Substitutions in a minibinder against a TerB family protein

The target was a TerB family tellurite resistance protein, or possibly one domain of it: MEIEEGKLLILQAFYHLAWAGGKIEQAEADFIADLAEQMDLPLGSWLPSAMMGLTRPSRQTITNLSDVPIDEVERYQVVERFVALCMLGEGLKGGQPQLLASLALQLGIKADELEEMRRRLC

The starting design was a 64-residue minibinder: RRRSDTKQFVLGLLQLYIESGAEAVYTEEEIRAAMLIMADRYLEGASAEEAAAAGREYLRELRR

Modelled complex:
């Protein structure tokens, strides 16, 4: 998997996680846009096709993050940002708990590690 | 493309989706087509704001 594809899949996961809590709020949209800038997301000729994933208002419990080309430290940091996104509103709601657990596991963060992270960031 | 252009584009794309969904008059396919128009315009060199305006215009024309 190319690094650019991995970055886009991560961004898509943030989008799906926000949708899992219900309607995407302005604060969540701002958060996701800031992440795209911070990740230095490439906007080459493939961007329109890649952004199609962001147009689906669905839970993607099968997002394929297990193969993204980032190391264990970066994977942990991504999961911390997933948690931060969920906390922007009224906390974990709707389908967010289940999707967050699935995304964390795909990145190598087990359920007990995720719960400890949630307590620390909450 | 500048890093601020990236942020503006992603934000504009999500706002187009949020605004269009809130009106509850467009199908998912129609909203997706508007987002594709925005993406195509942006790839062609339009600003994120100009590209978003094109997507909104597409949706507006559907309900004329």
């Amino acid at each position: 998997m190319e690094i650019e594809e991995g970055k886009l899949l991560i961004l898509q996961a943030f989008y799906h996680l926000a949708w899992a809590g219900g309607k995407i709020e302005q604060a969540e949209a701002d958060f996701i846009a800031d992440l795209a800038e911070q990740m230095d997301l490439p906007l080459g000729s493939w961007l329109p096709s890649a952004m199609m994933g962001l147009t689906r208002p669905s839970r993607q419990t099968i997002t394929n993050l297990s193969d993204v080309p980032i190391d264990e430290v970066e994977r942990y940091q991504v999961v911390e940002r997933f948690v931060a996104l969920c906390m922007l509103g009224e906390g974990l709601k709707g389908g967010q708990p289940q999707l967050l657990a699935s995304l964390a596991l795909q990145l190598g963060i087990k359920a007990d590690e995720l719960e400890e992270m949630r307590r620390r960031l909450c | 493309r500048r890093r601020s252009d990236t942020k503006q584009f992603v934000l504009g794309l999500l706002q187009l989706y949020i605004e269009s969904g809130a009106e509850a008059v467009y199908t998912e396919e129609e909203i997706r087509a508007a987002m594709l128009i925005m993406a195509d315009r942006y790839l062609e060199g339009a600003s994120a704001e100009e590209a978003a305006a094109a997507g909104r215009e597409y949706l507006r024309e559907l309900r004329r």

All structures and effects described here are predictions from a structural model, plausible but unverified by experiment.

The binder's first helix lay along a target helix, with Thr6, Val10, Leu11 and Leu14 covering the target's Ala29, Ile32, Ala33 and Ala36. Binder Lys7 formed a salt bridge with target Asp34, while binder Tyr17 and Ile18 rested on target Trp19 and Ile24. The second helix lay against the target's stretch from Ser45 to Arg56. Each variant was made from the best design so far, called the incumbent, and compared with it.

1. With Asp40→Glu, predicted binding held steady. Neither side chain made a lasting target contact from this position in the binder's second helix, so lengthening the acid probably had little to act on. The starting design remained the incumbent.

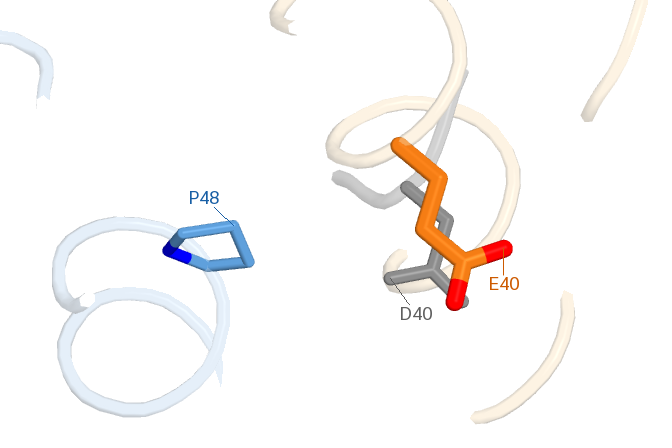
Asp40→Glu near target Pro48, with the old side chain gray, the new one orange and target residues blue, as in every close-up. Dashes in these pictures mark polar contacts in a single prediction; the text goes by what most predictions agree on, which may be fewer bonds.

2. Under Lys7→Tyr and Gln15→Asp, the modelled interaction was disfavoured. In the first helix, Lys7 had paired with target Asp34 and Gln15 had hydrogen-bonded to target Gln26. The variant could not be placed reliably, but removing a positive charge and adding a negative one beside an acidic surface may have hurt. Neither substitution was kept.

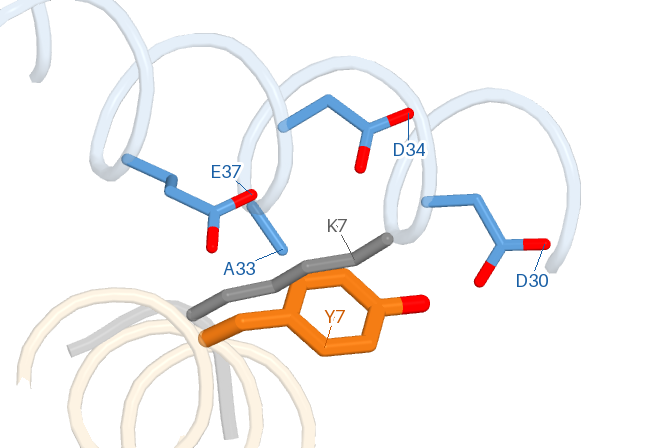
Lys7→Tyr laid onto the incumbent's pose, beside target Asp30, Ala33, Asp34 and Glu37.

3. The model suggested that Ala39→Ser left affinity about where it was. The alanine, in the second helix, had rested on target Pro48. Serine is nearly as small, but its pose was uncertain, so the contacts could not explain the result. The incumbent stayed.

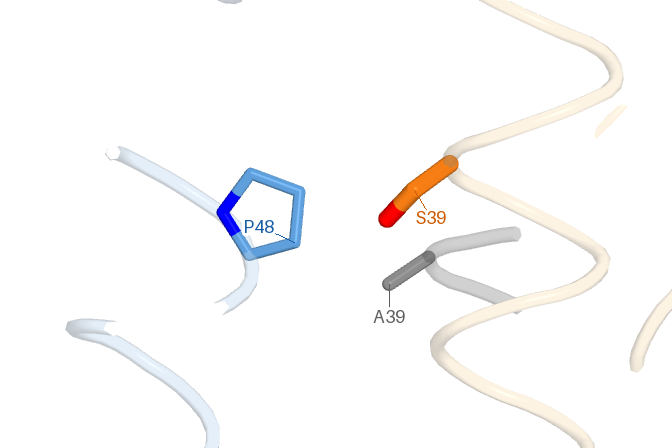
Ala39→Ser beside target Pro48.

4. When Lys7→Met, Leu14→Arg and Glu28→Ser were tried together, predicted binding dropped. Leu14 had nestled among target Tyr15, Ala29 and Ile32, a largely nonpolar patch likely to suit arginine poorly. Methionine could not preserve the salt bridge of Lys7, while Glu28 had no stable contact to lose. No dependable pose emerged to test these explanations, and the variant was discarded.

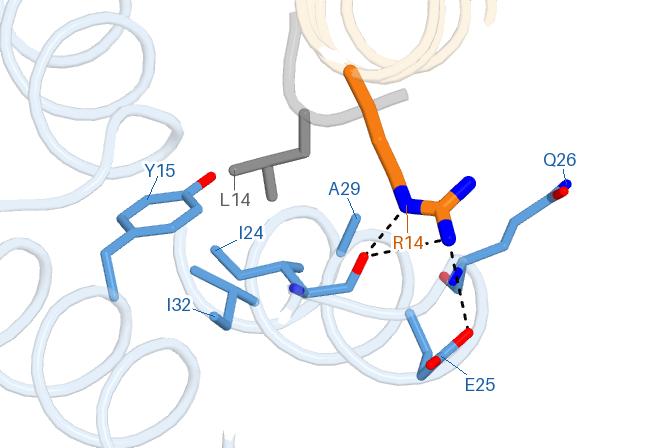
Leu14→Arg among target Tyr15, Ile24, Ala29 and Ile32.

5. Under Leu36→Glu, the computed interaction was essentially unaffected. The leucine had leaned from the second helix onto target Met52, whereas the glutamate found no lasting partner. That hydrophobic contact apparently contributed little, and the incumbent stood.

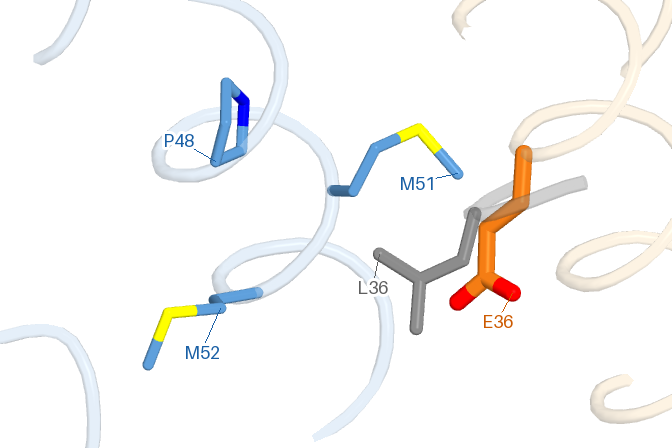
Leu36→Glu near target Pro48, Met51 and Met52.

6. The model suggested that Arg1→Ser with Lys7→Arg left affinity higher than before. Position 1 had no stable target contact in either form. Arg7 kept the lysine's packing on target Ala33 and Glu37 and its salt bridge to Asp34, and also reached Asp30. Arginine's broad guanidinium group can span acids a helical turn apart, a likely explanation, although the substitutions were not tested separately. Binder Leu43 lost contact with target Pro48. This variant became the incumbent.

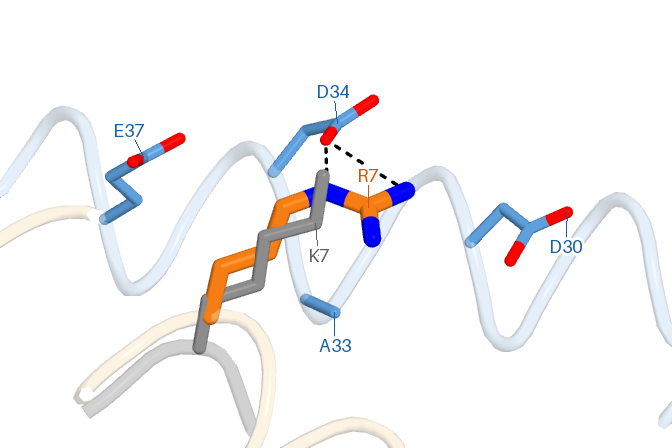
Lys7→Arg beside target Asp30, Ala33, Asp34 and Glu37.

7. With Ser4→Asp, Tyr17→Phe and Leu36→Phe, binding held steady, according to the model. Phe17 kept the tyrosine's contact with target Thr55 and also lay against Trp19. Position 4 lost a faint contact with target Glu37, position 36 went from resting on target Met51 to grazing Met52, and binder Leu11 left target Asp30. These small changes may have cancelled out, and none was carried forward.

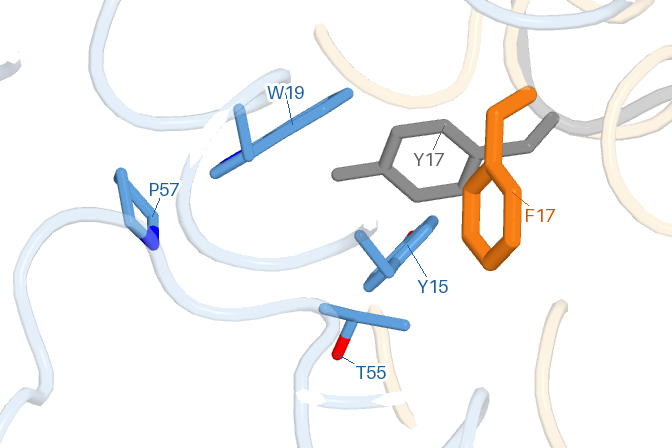
Tyr17→Phe among target Tyr15, Trp19, Thr55 and Pro57.

8. Under Tyr17→Gln, the predicted interaction was favoured. Where the tyrosine had simply rested on target Thr55, the glutamine hydrogen-bonded to target Tyr15 and the backbone of Leu54. A flexible amide late in the first helix seemed to suit these polar groups better than either aromatic ring had. Binder Leu43 also gained contact with target Gly44, and Gln17 joined the incumbent.

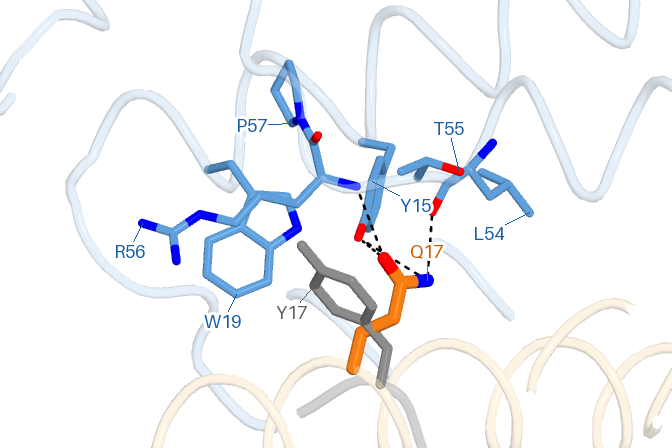
Tyr17→Gln among target Tyr15, Trp19, Leu54 and Thr55.

9. The model suggested that Met35→Lys left affinity much as it was. The methionine, in the second helix, had lain against target Met51 and Thr55. Lysine kept the Met51 contact and hydrogen-bonded to target Tyr15 and the Leu54 backbone, but binder Gln17 lost those same bonds. The partners had changed hands, apparently without net gain, and the incumbent stayed.

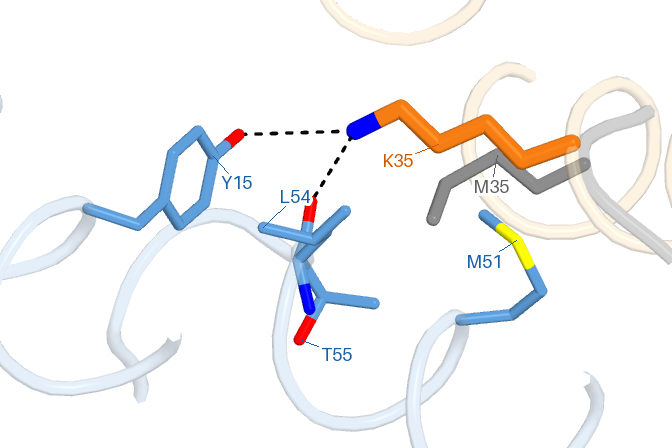
Met35→Lys among target Tyr15, Met51, Leu54 and Thr55.

10. When Arg7→Trp, Ala39→Trp and Leu43→Tyr were tried, predicted binding dropped sharply. Tryptophan could not replace the salt bridges from Arg7 to target Asp30 and Asp34. Binder Ala39 and Leu43 had both sat against target Leu47, where large rings may have crowded the interface. The new pose was too uncertain to assign blame, and the variant was set aside.

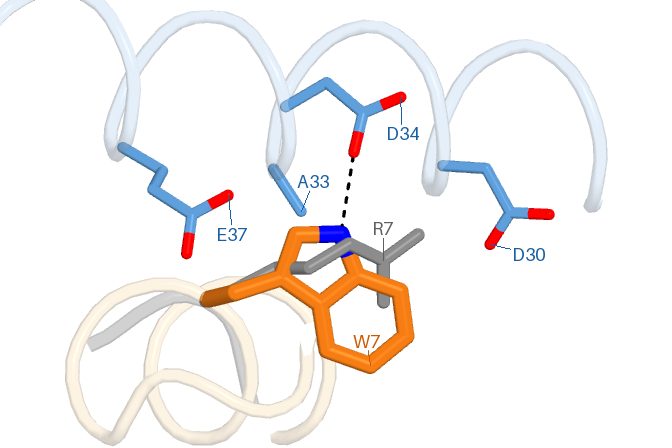
Arg7→Trp beside target Asp30, Ala33, Asp34 and Glu37.

11. Under Arg3→Ala and Ser4→Leu, the modelled interaction was largely unaffected. Before and after, both positions merely brushed target Glu37, and position 3 also brushed target Asp40, suggesting a tolerant start to the first helix. New contacts elsewhere, including a salt bridge from binder Arg7 to target Glu37, brought no evident benefit. The incumbent was retained.

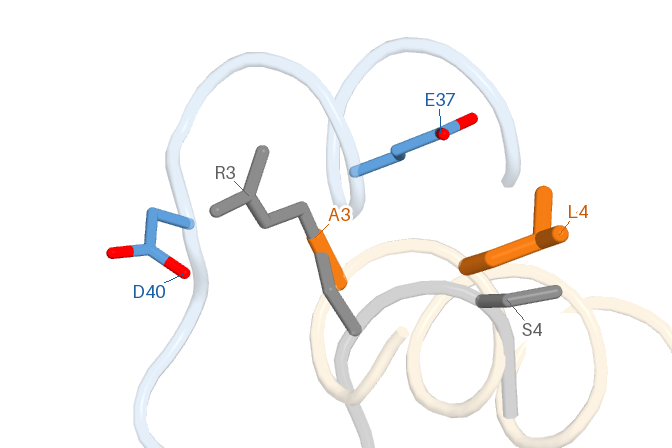
Arg3→Ala and Ser4→Leu near target Glu37 and Asp40.

12. The model suggested that Leu36→Arg with Leu43→Gln left affinity about where it was. Position 36 only skimmed target Met51 either way. Binder Gln43 kept the leucine's contact with target Leu47 but lost Gly44. These second-helix sites seemed able to accept polar side chains, but neither substitution was adopted.

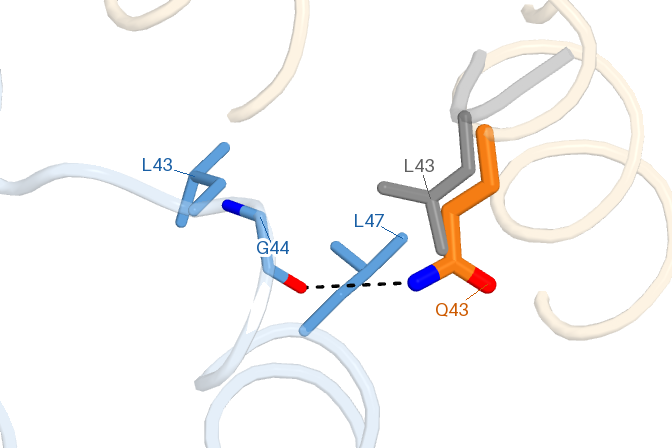
Binder Leu43→Gln beside the target's Leu43, Gly44 and Leu47.

13. With Gly21→Asp, Arg32→Gln and Met35→Lys, predicted binding rose greatly. Asp21 met target Lys23, where glycine had made no lasting contact. Position 32 moved from target Met52 to Thr55, and binder Glu28 settled against target Arg56. Lys35 only grazed target Leu54, giving up the methionine's packing, and binder Gln17 lost its bond to the Leu54 backbone. Adding an acid and removing an arginine plausibly suited these positively charged target loops. Met35→Lys alone had been neutral, which pointed to the other substitutions or to the combination. All three entered the incumbent.

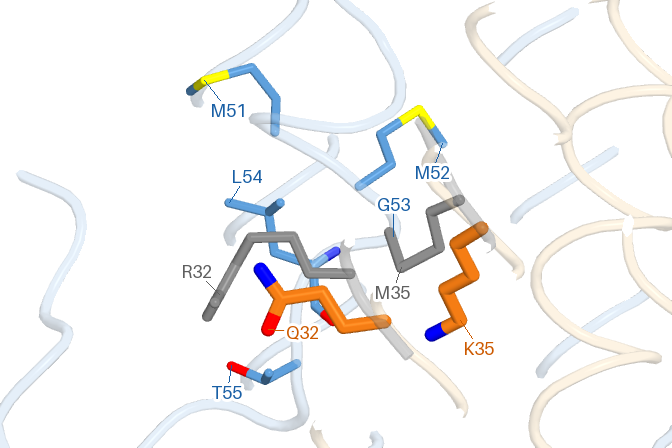
Met35→Lys and Arg32→Gln along the target stretch from Met51 to Thr55.

14. Under Glu28→Arg, the computed interaction was strongly disfavoured. The glutamate, early in the second helix, had lain against target Arg56. Reversing its charge probably introduced repulsion, though no trustworthy pose was available to show it. Glu28 was retained.

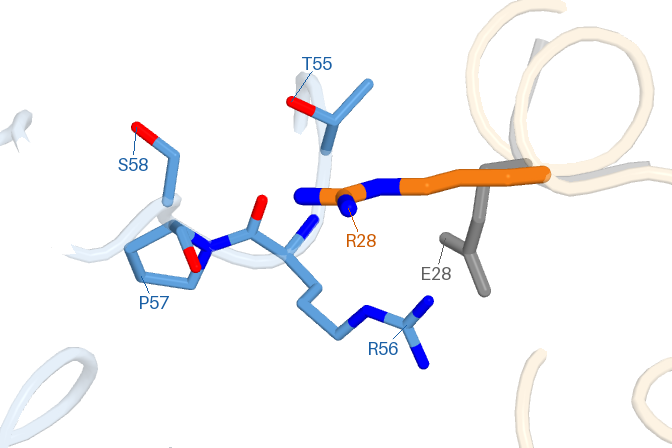
Glu28→Arg laid onto the incumbent's pose, beside target Thr55, Arg56, Pro57 and Ser58.

15. The model suggested that Ser4→Glu, Arg7→Gln and Gln32→Arg left affinity far lower than before. Gln7 offered a hydrogen bond to target Asp34 in place of salt bridges to Asp30 and Asp34, and Glu4 brushed the like-charged target Glu37. Arg32 loosened the contact with target Thr55 and returned a positive charge to the vicinity of Arg56. Binder Thr6 and Phe9 also lost packing. Any of these changes could have contributed, and the incumbent stood.

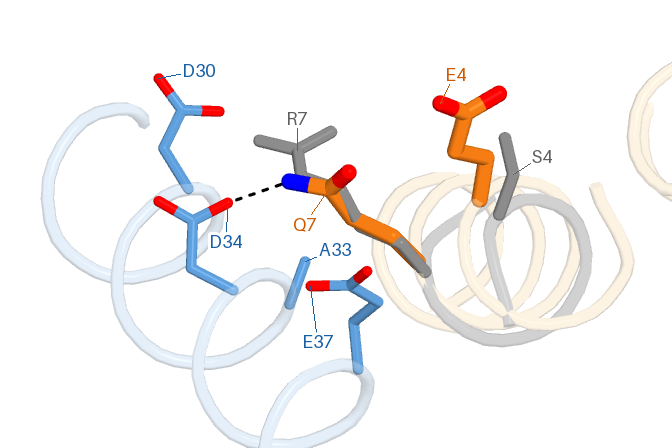
Arg7→Gln and Ser4→Glu beside target Asp30, Ala33, Asp34 and Glu37.

16. When Leu11→Lys and Leu43→Arg were tried, predicted binding dropped. Lys11 formed a salt bridge with target Asp30 but gave up the leucine's packing across Ala29, Asp30 and Ala33. Arg43 stayed on target Leu47 and lost Gly44, while binder Gln15 gained a hydrogen bond to target Gln26. Since position 43 had tolerated glutamine, lost packing at position 11 seemed the likelier cause, though it was not isolated. Both leucines stayed.

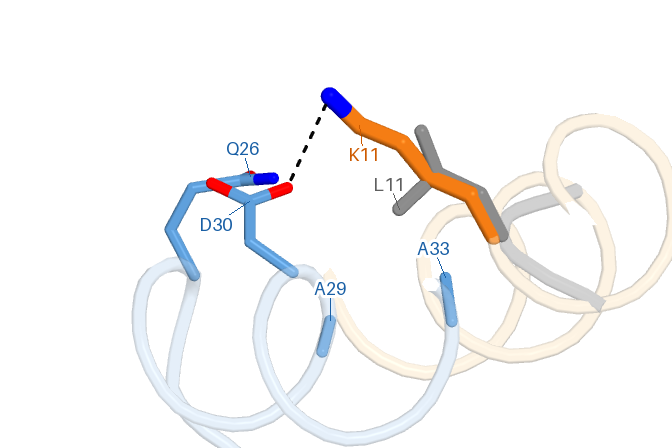
Leu11→Lys among target Gln26, Ala29, Asp30 and Ala33.

17. Under Glu28→Gln, the modelled interaction was practically unaffected. Glutamine rested on target Arg56 as glutamate had. A negative charge therefore seemed dispensable here, and the earlier arginine had probably hurt through its own charge or bulk. The incumbent was unchanged.

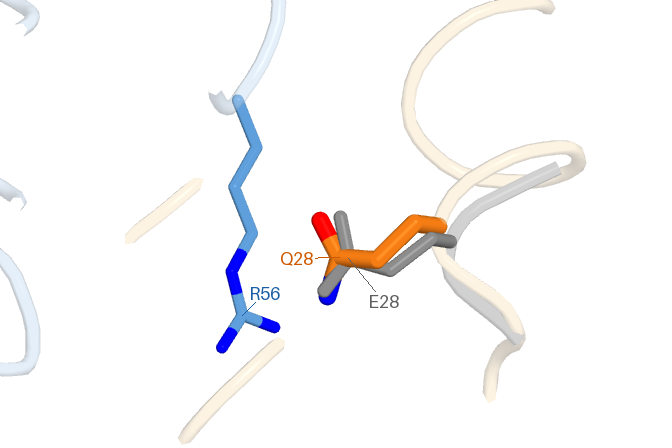
Glu28→Gln beside target Arg56.

18. The model suggested that Glu28→Asp with Leu36→Tyr left affinity about where it was. Asp28 turned the contact with target Arg56 into a salt bridge. Tyr36 reached target Met51, where the leucine had no stable contact, and binder Phe9 also met Met51. The added contacts did not explain the flat result, and the variant was not kept.

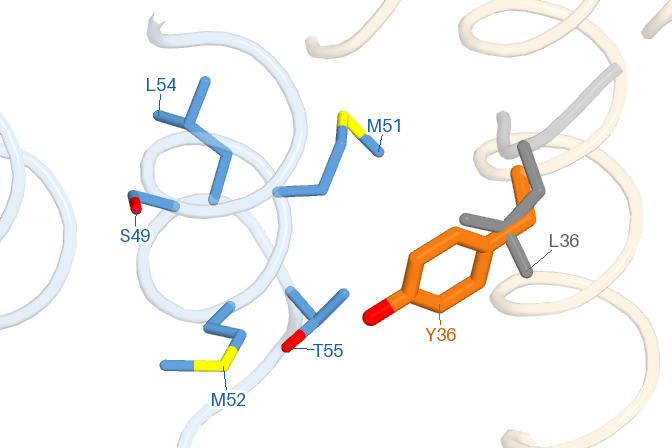
Leu36→Tyr near target Met51, Met52, Leu54 and Thr55.

The best design overall was variant 13, which carried Arg1→Ser, Lys7→Arg, Tyr17→Gln, Gly21→Asp, Arg32→Gln and Met35→Lys. It had a confidently modelled interface and was predicted to bind far better than the starting design. Its sequence was: SRRSDTRQFVLGLLQLQIESDAEAVYTEEEIQAAKLIMADRYLEGASAEEAAAAGREYLRELRR

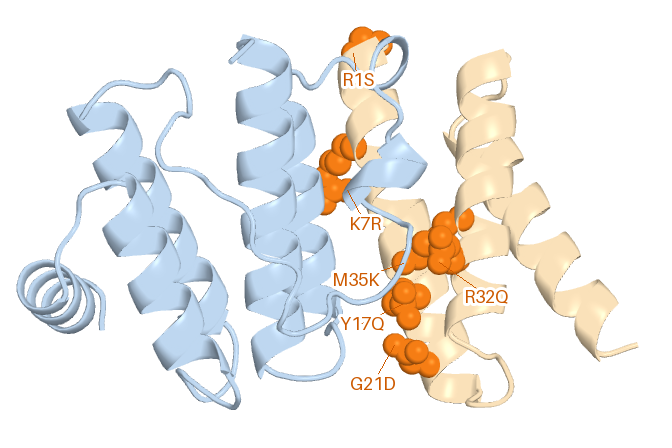
The whole final complex, with the target pale blue, the binder pale orange and side chains that differ from the start as orange spheres.

The predictions favoured a binder whose first helix carried most of the interface on a largely nonpolar face. Binder Thr6, Phe9, Val10, Leu11, Leu14 and Ile18 covered target Tyr15, Ile24, Ala29, Ile32, Ala33, Ala36 and Leu43. Beside that face, the favoured side chains were arginine at binder position 7, spanning target Asp30 and Asp34, and glutamine at 17, near target Tyr15 and Trp19. Toward the target loops bearing Lys23 and Arg56, the predictions favoured acidic or neutral polar residues: aspartate at 21 and glutamine at 32, which arrived together with lysine at 35, and glutamate, aspartate or glutamine at 28.

The clearest thing to avoid was arginine at binder position 28. Variants that removed the positive charge at 7 or put one at 11 or 14 were also predicted to bind worse, though each carried other substitutions. Binder positions 3, 4, 36 and 40 tolerated change without benefit. Overall, the predictions favoured keeping the nonpolar face intact and suiting the charges around it to each part of the target, while an extra contact often made no difference.